The target is the probable transcription repressor NiaR from Thermotoga maritima.

Target sequence: MHMKTVRQERLKSIVRILERSKEPVSGAQLAEELSVSRQVIVQDIAYLRSLGYNIVATPRGYVLAGGKSGVSRLVAVKHAPEEIKEELLCVVRNGGRIVDVIVEHPVYGEIRGIIDVSSEEEVLKFVNLMEMAKTEPLLTLSGGVHLHTIEAPDEETMERIMRELKKKGFLIEEG

Starting minibinder: MSRKERIERLMERYLGEEFREVMRKAEEQGGEMDPELRREYNRALGYIIYMAVWDPEILDEIFEN

Modelled complex:
């Protein structure tokens, strides 16, 4: 029996549903979608709020307001283009969200591209663009270094993400 | 050529059908994108910027005057 794991997955699902919805989501909708009672949803929402999620109850349901809950970190990485999928999956599987990619150019400065993925489904859709893209060889001599803004619900999750990125050899280590 | 035009040519060249579909939907909406279509456009552009990590000529094509 993995009750801890079941609740953790349900909590993640609630956050994902609220993040993706452009409208408030009722407790009844969450209960139906996640196959639990409304009382369980109320308790889960209260718990998420205690963890710092800015979930607002409106007459029509719950909204994750502003996206300000949780923690954010600018992370420097280096890898080959073939490793994009593994990198992004590493982050989202461990509970993170990849907001963007930032490339530094000596003349043009920092150039930011929006990515905004937080689930395996979203990562796979993003990476699928590569199958439609031009397949010409890429220059790798000084390439591969870039930054991501990564978001996580709390510091424990962020630390786990950082450990997994380091374990896979993606992090650029200081010093 | 404007920076927007250079970016859109890059997106068409790199993304092809995927980008043409986004632009076709935008035209159907009268040139303004709803939030979901805007998100698709932004992710397509984000992918192009991501590729610039390994293909520095992409940034030159975007920003060169």
């Amino acid at each position: 029996m993995h009750m801890k794991t079941v609740r953790q997955e349900r909590l993640k699902s609630i956050v994902r549903i609220l993040e993706r919805s452009k409208e408030p989501v009722s407790g009844a909708q969450l209960a139906e979608e996640l196959s639990v009672s409304r009382q369980v949803i109320v308790q889960d929402i209260a718990y998420l709020r205690s963890l710092g999620y800015n979930i607002v109850a409106t007459p029509r349901g719950y909204v994750l307001a502003g996206g300000k809950s949780g923690v954010s970190r600018l992370v420097a990485v280096k890898h080959a283009p073939e490793e994009i999928k593994e990198e992004l999956l590493c982050v989202v599987r461990n509970g993170g969200r990849i907001v963007d990619v930032i490339v530094e150019h000596p003349v043009y400065g920092e150039i930011r591209g929006i990515i905004d993925v937080s689930s395996e489904e979203e990562v796979l859709k993003f990476v699928n663009l590569m199958e439609m893209a031009k397949t010409e060889p890429l220059l790798t001599l000084s390439g591969g270094v870039h930054l991501h803004t990564i978001e996580a619900p709390d510091e424990e999750t962020m630390e786990r993400i950082m450990r997994e990125l380091k374990k896979k050899g993606f992090l650029i280590e200081e010093g | 050529m404007s920076r927007k035009e250079r970016i859109e040519r890059l997106m068409e060249r790199y993304l092809g059908e995927e980008f043409r579909e986004v632009m076709r939907k935008a035209e159907e909406q009268g040139g303004e994108m709803d939030p979901e279509l805007r998100r698709e456009y932004n992710r397509a552009l984000g992918y192009i910027i991501y590729m610039a990590v390994w293909d520095p000529e992409i940034l030159d094509e975007i920003f060169e005057n």

Every structure and binding outcome here comes from computation, not from experiment.

## Variant 1

The edits p.Asn42Asp + p.Tyr47Lys + p.Trp54Leu lie in helix 3 of the starting binder, the first baseline. Asn42 grazes target Ile114, and Tyr47 rests on target Phe126, Leu129, Met130 and Ala133. Trp54 hydrogen-bonds to the target's His79 backbone in a pocket that includes Pro81, Ile84 and His146.

The prediction flags this variant as probably far looser than the baseline. No reliable pose emerges. Stripping two aromatic rings from largely nonpolar sites is a plausible cause, though no edit can be singled out.

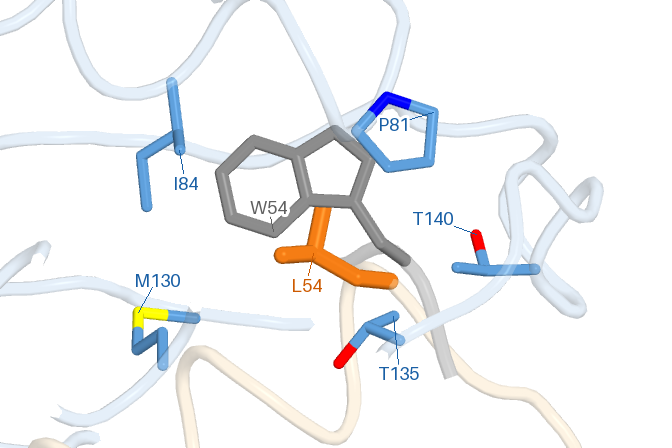
Old (gray) and new (orange) side chains for p.Trp54Leu, with target Pro81, Ile84 and Thr140 (blue) and the old binder overlaid on the new pose. The close-ups each come from a single predicted structure, whose polar contacts are dashed; some don't hold up in repeat predictions, and the text doesn't count them.

## Variant 2

In p.Ala44Leu + p.Gly46Ala + p.Tyr47Ala, bulk shifts along helix 3. Ala44 has no steady partner, Gly46 skims target Val101, Gly113 and Ile114, and Tyr47 leans on the target helix bearing Phe126.

On the target, the predicted effect is an improvement, and this becomes the baseline. Leu44 reaches target Leu129, Ala46 meets Gly113 and Phe126, and Ala47 retains Phe126 and Leu129. The redistributed nonpolar bulk may seat the helix more snugly, but the credit belongs to the set.

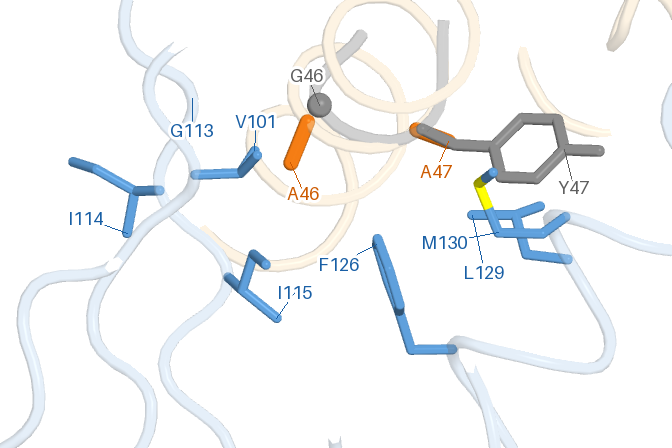
The edits p.Tyr47Ala + p.Gly46Ala beside target Gly113, Phe126 and Leu129.

## Variant 3

Next comes p.Arg43Phe + p.Ala46Ile + p.Phe63His. In helix 3, Arg43 bonds to the target backbone at Ile115 and Asp116 and pairs with Glu122, while Ala46 touches Gly113 and Phe126. Phe63, in helix 4, covers target His105 and Tyr108 through Ile111.

The computed annotation is affinity-reducing. Phe43 lies against target Val117, Lys125 and Phe126, Ile46 adds Ile114 and Ile115, and His63 keeps only His105 and Tyr108. The added packing may not repay the lost polar bonds and reduced coverage.

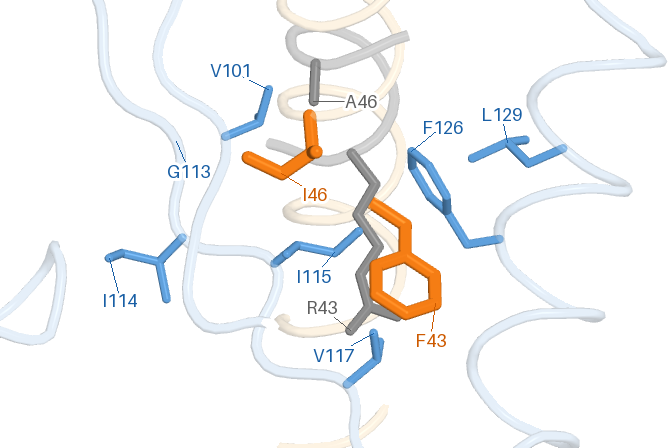
The edits p.Arg43Phe + p.Ala46Ile with target Ile115, Val117 and Phe126.

## Variant 4

The edit p.Val53Ala trims a helix 3 residue that touches target Gly144 and His146 and shares a backbone hydrogen bond with Gly144.

The model expects binding to rise slightly, and the edit joins the baseline. Ala53 gives up the packing but keeps the hydrogen bond. A methyl group may fit more easily than branched valine so near the target backbone.

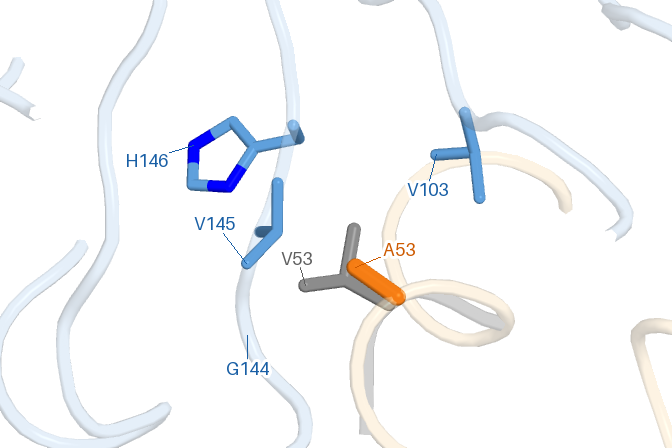
The edit p.Val53Ala near target Val103, Gly144 and His146.

## Variant 5

In p.Arg39Lys, one positive side chain replaces another on helix 3. Arg39 forms a salt bridge with target Asp116.

This variant is predicted to bind about as well as the baseline and is not kept. Lys39 has no steady partner, while binder Tyr14 gains a backbone hydrogen bond with target Lys134. Either the bridge contributes little or gains elsewhere offset its loss.

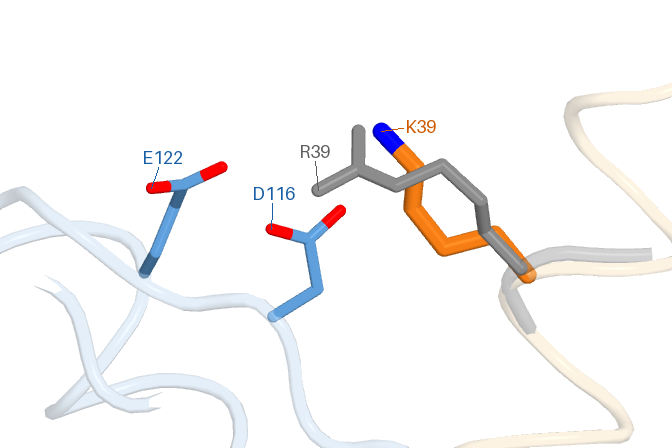
The edit p.Arg39Lys with target Asp116 and Glu122.

## Variant 6

Here p.Trp54Leu stands alone. Besides its hydrogen bond, Trp54 contacts target His79, Ala80, Pro81, Ile84, Gly144 and His146.

The model flags it as probably looser than the baseline. Leu54 touches only Pro81 and Ile84 and cannot donate the bond. Nonpolar character alone seems insufficient for this broad pocket.

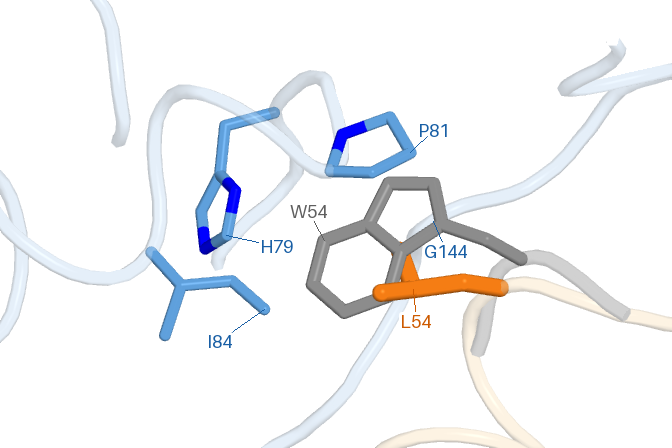
The edit p.Trp54Leu with target His79, Pro81 and Ile84, the old binder overlaid on the new pose.

## Variant 7

The edit p.Trp54Met puts a flexible chain in place of the same ring, which spans the target pocket from His79 to His146.

Its modelled effect on the target is a probable impairment. Met54 reaches Pro81, Ile84 and Gly144 but loses His79, Ala80 and His146. Length apparently cannot substitute for a flat, rigid face, and Trp54 stays.

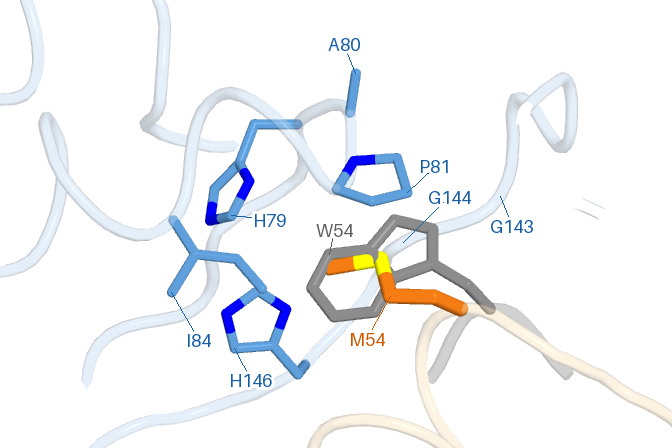
The edit p.Trp54Met among target Pro81, Ile84 and Gly144.

## Variant 8

The set p.Tyr14Asp + p.Ala47Ile + p.Tyr50Leu spans helices 1 and 3. Tyr14 grazes target Met132 and Ala133, and Ala47 touches Phe126 and Leu129. Tyr50 nestles among target Ile84, Val101, Ile115, Phe126 and Met130, hydrogen-bonding to Glu87, His146 and His148.

The predicted annotation is strongly affinity-reducing, and the binder cannot be placed with confidence. Leucine lacks the ring and hydroxyl that suit Tyr50's mixed pocket, making it a likely contributor, although the other edits may share the blame.

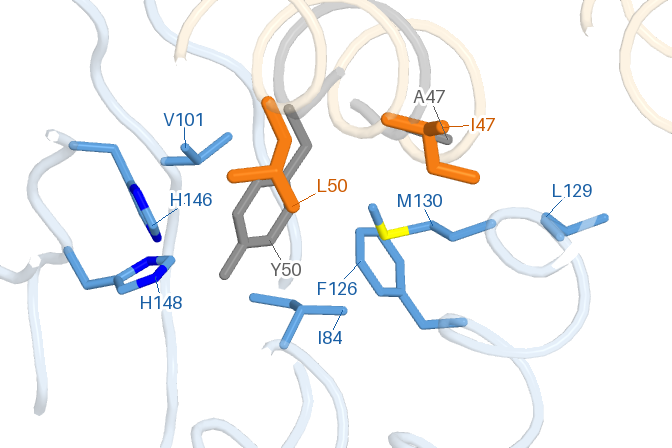
The edits p.Tyr50Leu + p.Ala47Ile with target Phe126, His146 and His148.

## Variant 9

With p.Tyr14Glu, a negative charge enters helix 1, where tyrosine only brushes target Met132 and Ala133.

The model expects binding to fall. Glu14 rests on Met132, but binder Leu15 loses target Leu129, and binder Arg3 moves from target Ile111 to Leu138 and Leu139. These changes suggest that helix 1 shifts, so even a light contact position may influence the wider fit.

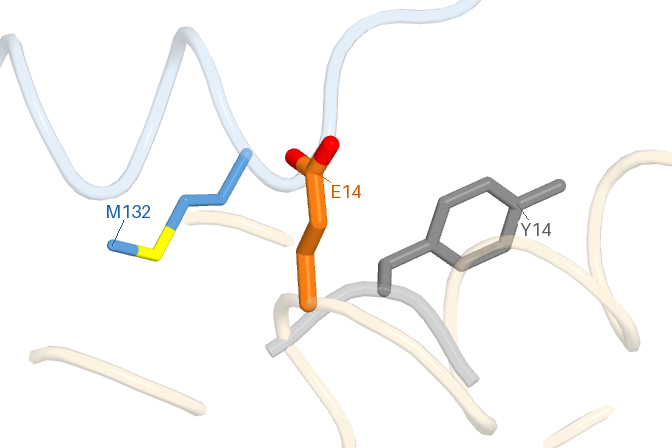
The edit p.Tyr14Glu beside target Met132, the old binder overlaid on the new pose.

## Variant 10

This variant combines p.Leu15Phe + p.Ala46Gly + p.Trp54Tyr. Leu15, in a binder loop, touches target Leu129, Met132 and Ala133. Ala46 meets target Gly113 and Phe126, and Trp54 fills the His79 pocket.

It is predicted to be a weaker binder than the baseline. Phe15 loses Met132 and Gly46 only skims the surface, while Tyr54 hydrogen-bonds to both the backbone and side chain of His79. Glycine's poorer packing and low helix propensity may contribute, but its effect is not isolated.

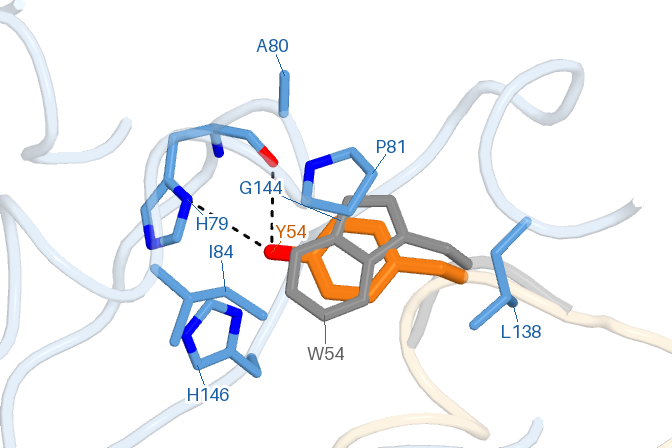
The edit p.Trp54Tyr with target His79, Pro81 and Ile84.

## Variant 11

The edits p.Tyr14Ile + p.Arg39Lys + p.Trp54Met alter, respectively, a light contact with target Met132 and Ala133, the bridge to Asp116 and the ring in the His79 pocket.

The prediction flags the set as probably looser than the baseline. Ile14 meets target Thr135, Lys39 hardly reaches Asp116, and Met54 lacks the His79 bond. Since p.Trp54Met is unfavorable alone, it could account for the decline.

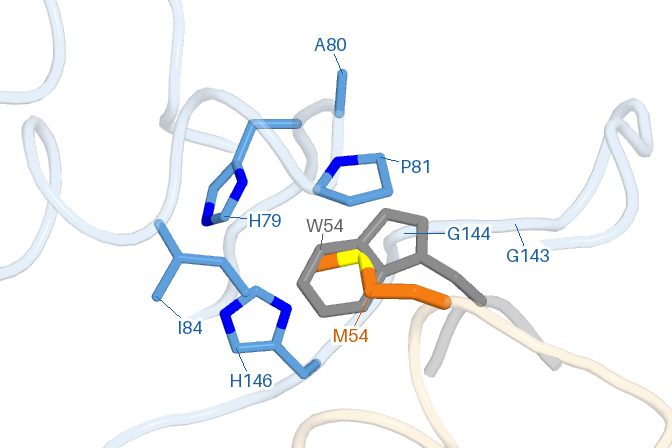
The edit p.Trp54Met beside target Ala80, Pro81 and Ile84.

## Variant 12

The edit p.Arg43His shortens a helix 3 side chain that bonds to the target's Ile115 and Asp116 backbone, pairs with Glu122 and leans on Phe126.

On the target, it is a predicted improvement and becomes the baseline. His43 keeps the Ile115 bond and lies against Ile115 and Phe126, while binder Tyr14 gains a backbone bond with target Lys134. A compact polar ring may suit this partly nonpolar site, though the contacts do not fully explain a gain that sacrifices a salt bridge.

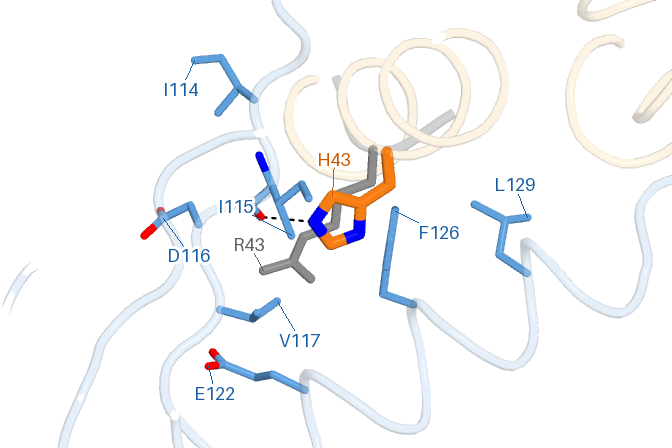
The edit p.Arg43His with target Ile115, Asp116, Glu122 and Phe126.

## Variant 13

Next is p.Tyr14Trp + p.Leu44Ser + p.Tyr50Ile. Tyr14 now contacts target Lys134 and Thr135, Leu44 covers Leu129, and Tyr50 bonds to Glu87, His146 and His148.

The computed annotation is affinity-reducing. Trp14 preserves the Lys134 backbone bond, Ser44 scarcely reaches Leu129, and Ile50 keeps some nonpolar contacts but none of the hydrogen bonds. Loss of that network is a likely cause, as in variant 8, though again other edits accompany it.

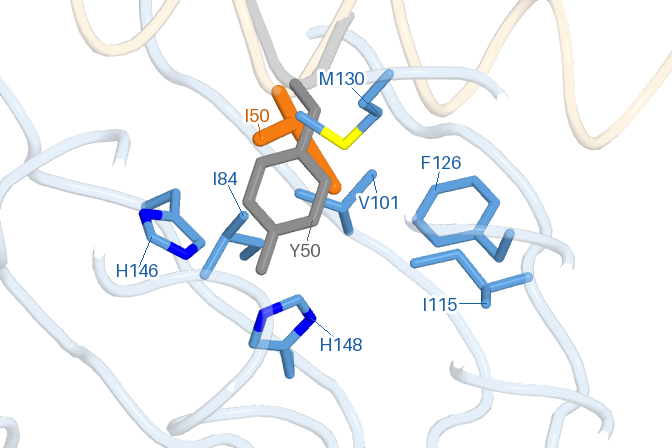
The edit p.Tyr50Ile among target Ile84, Val101, His146 and His148.

## Variant 14

The set p.Tyr14Ile + p.Arg39Lys + p.Trp54Met returns on the His43 baseline. Here Tyr14 bonds to target Lys134, Arg39 bridges to both Asp116 and Glu122, and Trp54 also reaches Leu138 from its pocket.

The model expects binding to fall. Ile14 keeps the backbone bond, but Lys39 retains only Glu122, and Met54 only Pro81 and Ile84. An underfilled pocket again seems a likely cost.

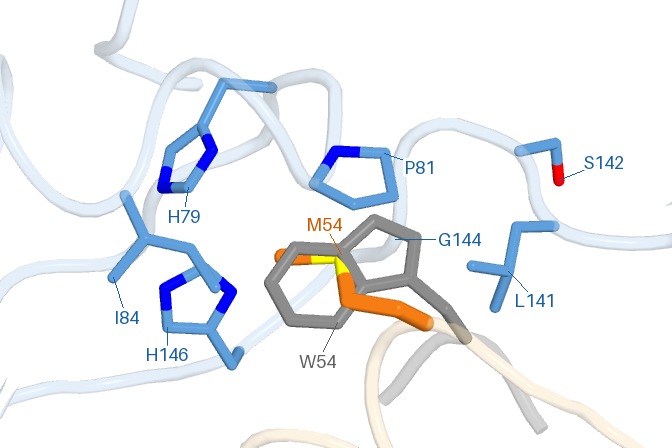
The edit p.Trp54Met with target His79, Pro81 and Ile84.

## Variant 15

With p.Trp54Phe, a smaller ring replaces the indole that hydrogen-bonds to target His79 and extends to Leu138 and His146.

This variant is predicted to bind much like the baseline and is not carried forward. Phe54 lacks the bond but still touches target His79, Ala80, Pro81, Ile84 and Gly144. Set beside leucine and methionine, it suggests that aromatic shape matters more here than hydrogen bonding.

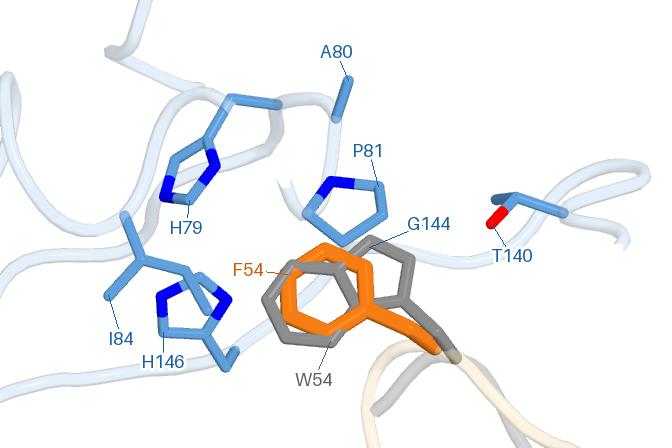
The edit p.Trp54Phe among target His79, Ala80, Pro81 and Ile84.

## Variant 16

The edits are p.His43Arg + p.Trp54Tyr + p.Asp55Asn. His43 sits against target Ile115 and Phe126, Trp54 occupies the His79 pocket, and Asp55, in the following binder loop, touches target Leu138.

The model flags the set as probably indistinguishable from the baseline, which stays. Arg43 regains target Asp116 and Glu122, Tyr54 bonds to His79, and Asn55 bonds to Thr135. Since histidine outperforms arginine in variant 12, the other edits may compensate for the reversal.

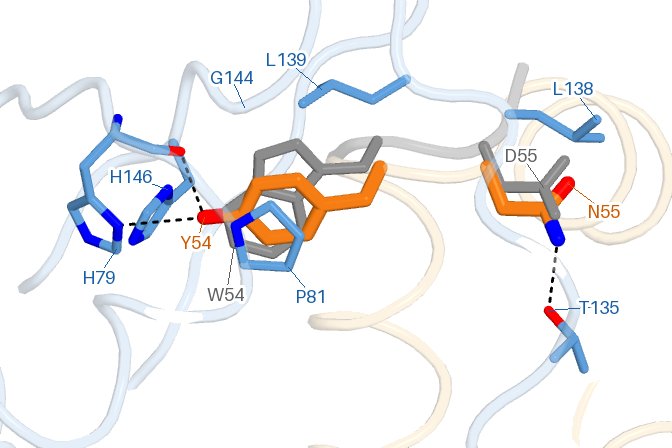
The edits p.Trp54Tyr + p.Asp55Asn with target His79, Thr135 and Leu138.

## The resulting design

The best design is variant 12, carrying p.Arg43His + p.Ala44Leu + p.Gly46Ala + p.Tyr47Ala + p.Val53Ala. Its predicted binding is far better than that of the start, and its interface is modelled with confidence.

Final sequence: MSRKERIERLMERYLGEEFREVMRKAEEQGGEMDPELRREYNHLLAAIIYMAAWDPEILDEIFEN

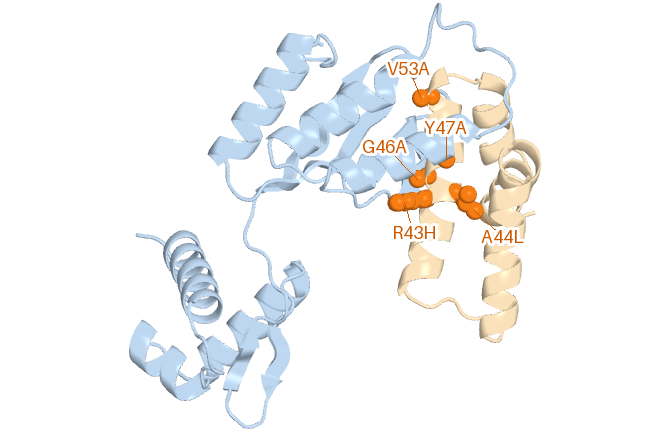
The final complex, with the target pale blue, the binder pale orange and side chains that differ from the start as orange spheres.

The predictions favor an interface carried by two aromatic residues on binder helix 3. Position 50 appears to want tyrosine, with its ring among nonpolar residues and its hydroxyl near target Glu87, His146 and His148. Position 54 wants a ring against target Pro81 and Ile84: tryptophan or phenylalanine, and possibly tyrosine.

Around these, the predictions favor histidine at binder position 43, leucine at 44 together with alanines at 46 and 47, and, slightly, alanine at 53. Binder Leu15 and Phe63 add nonpolar contacts on the flanks. The choices to avoid are leucine or methionine at 54, glutamate at 14 and, judging from combined edits only, aliphatic replacements for Tyr50.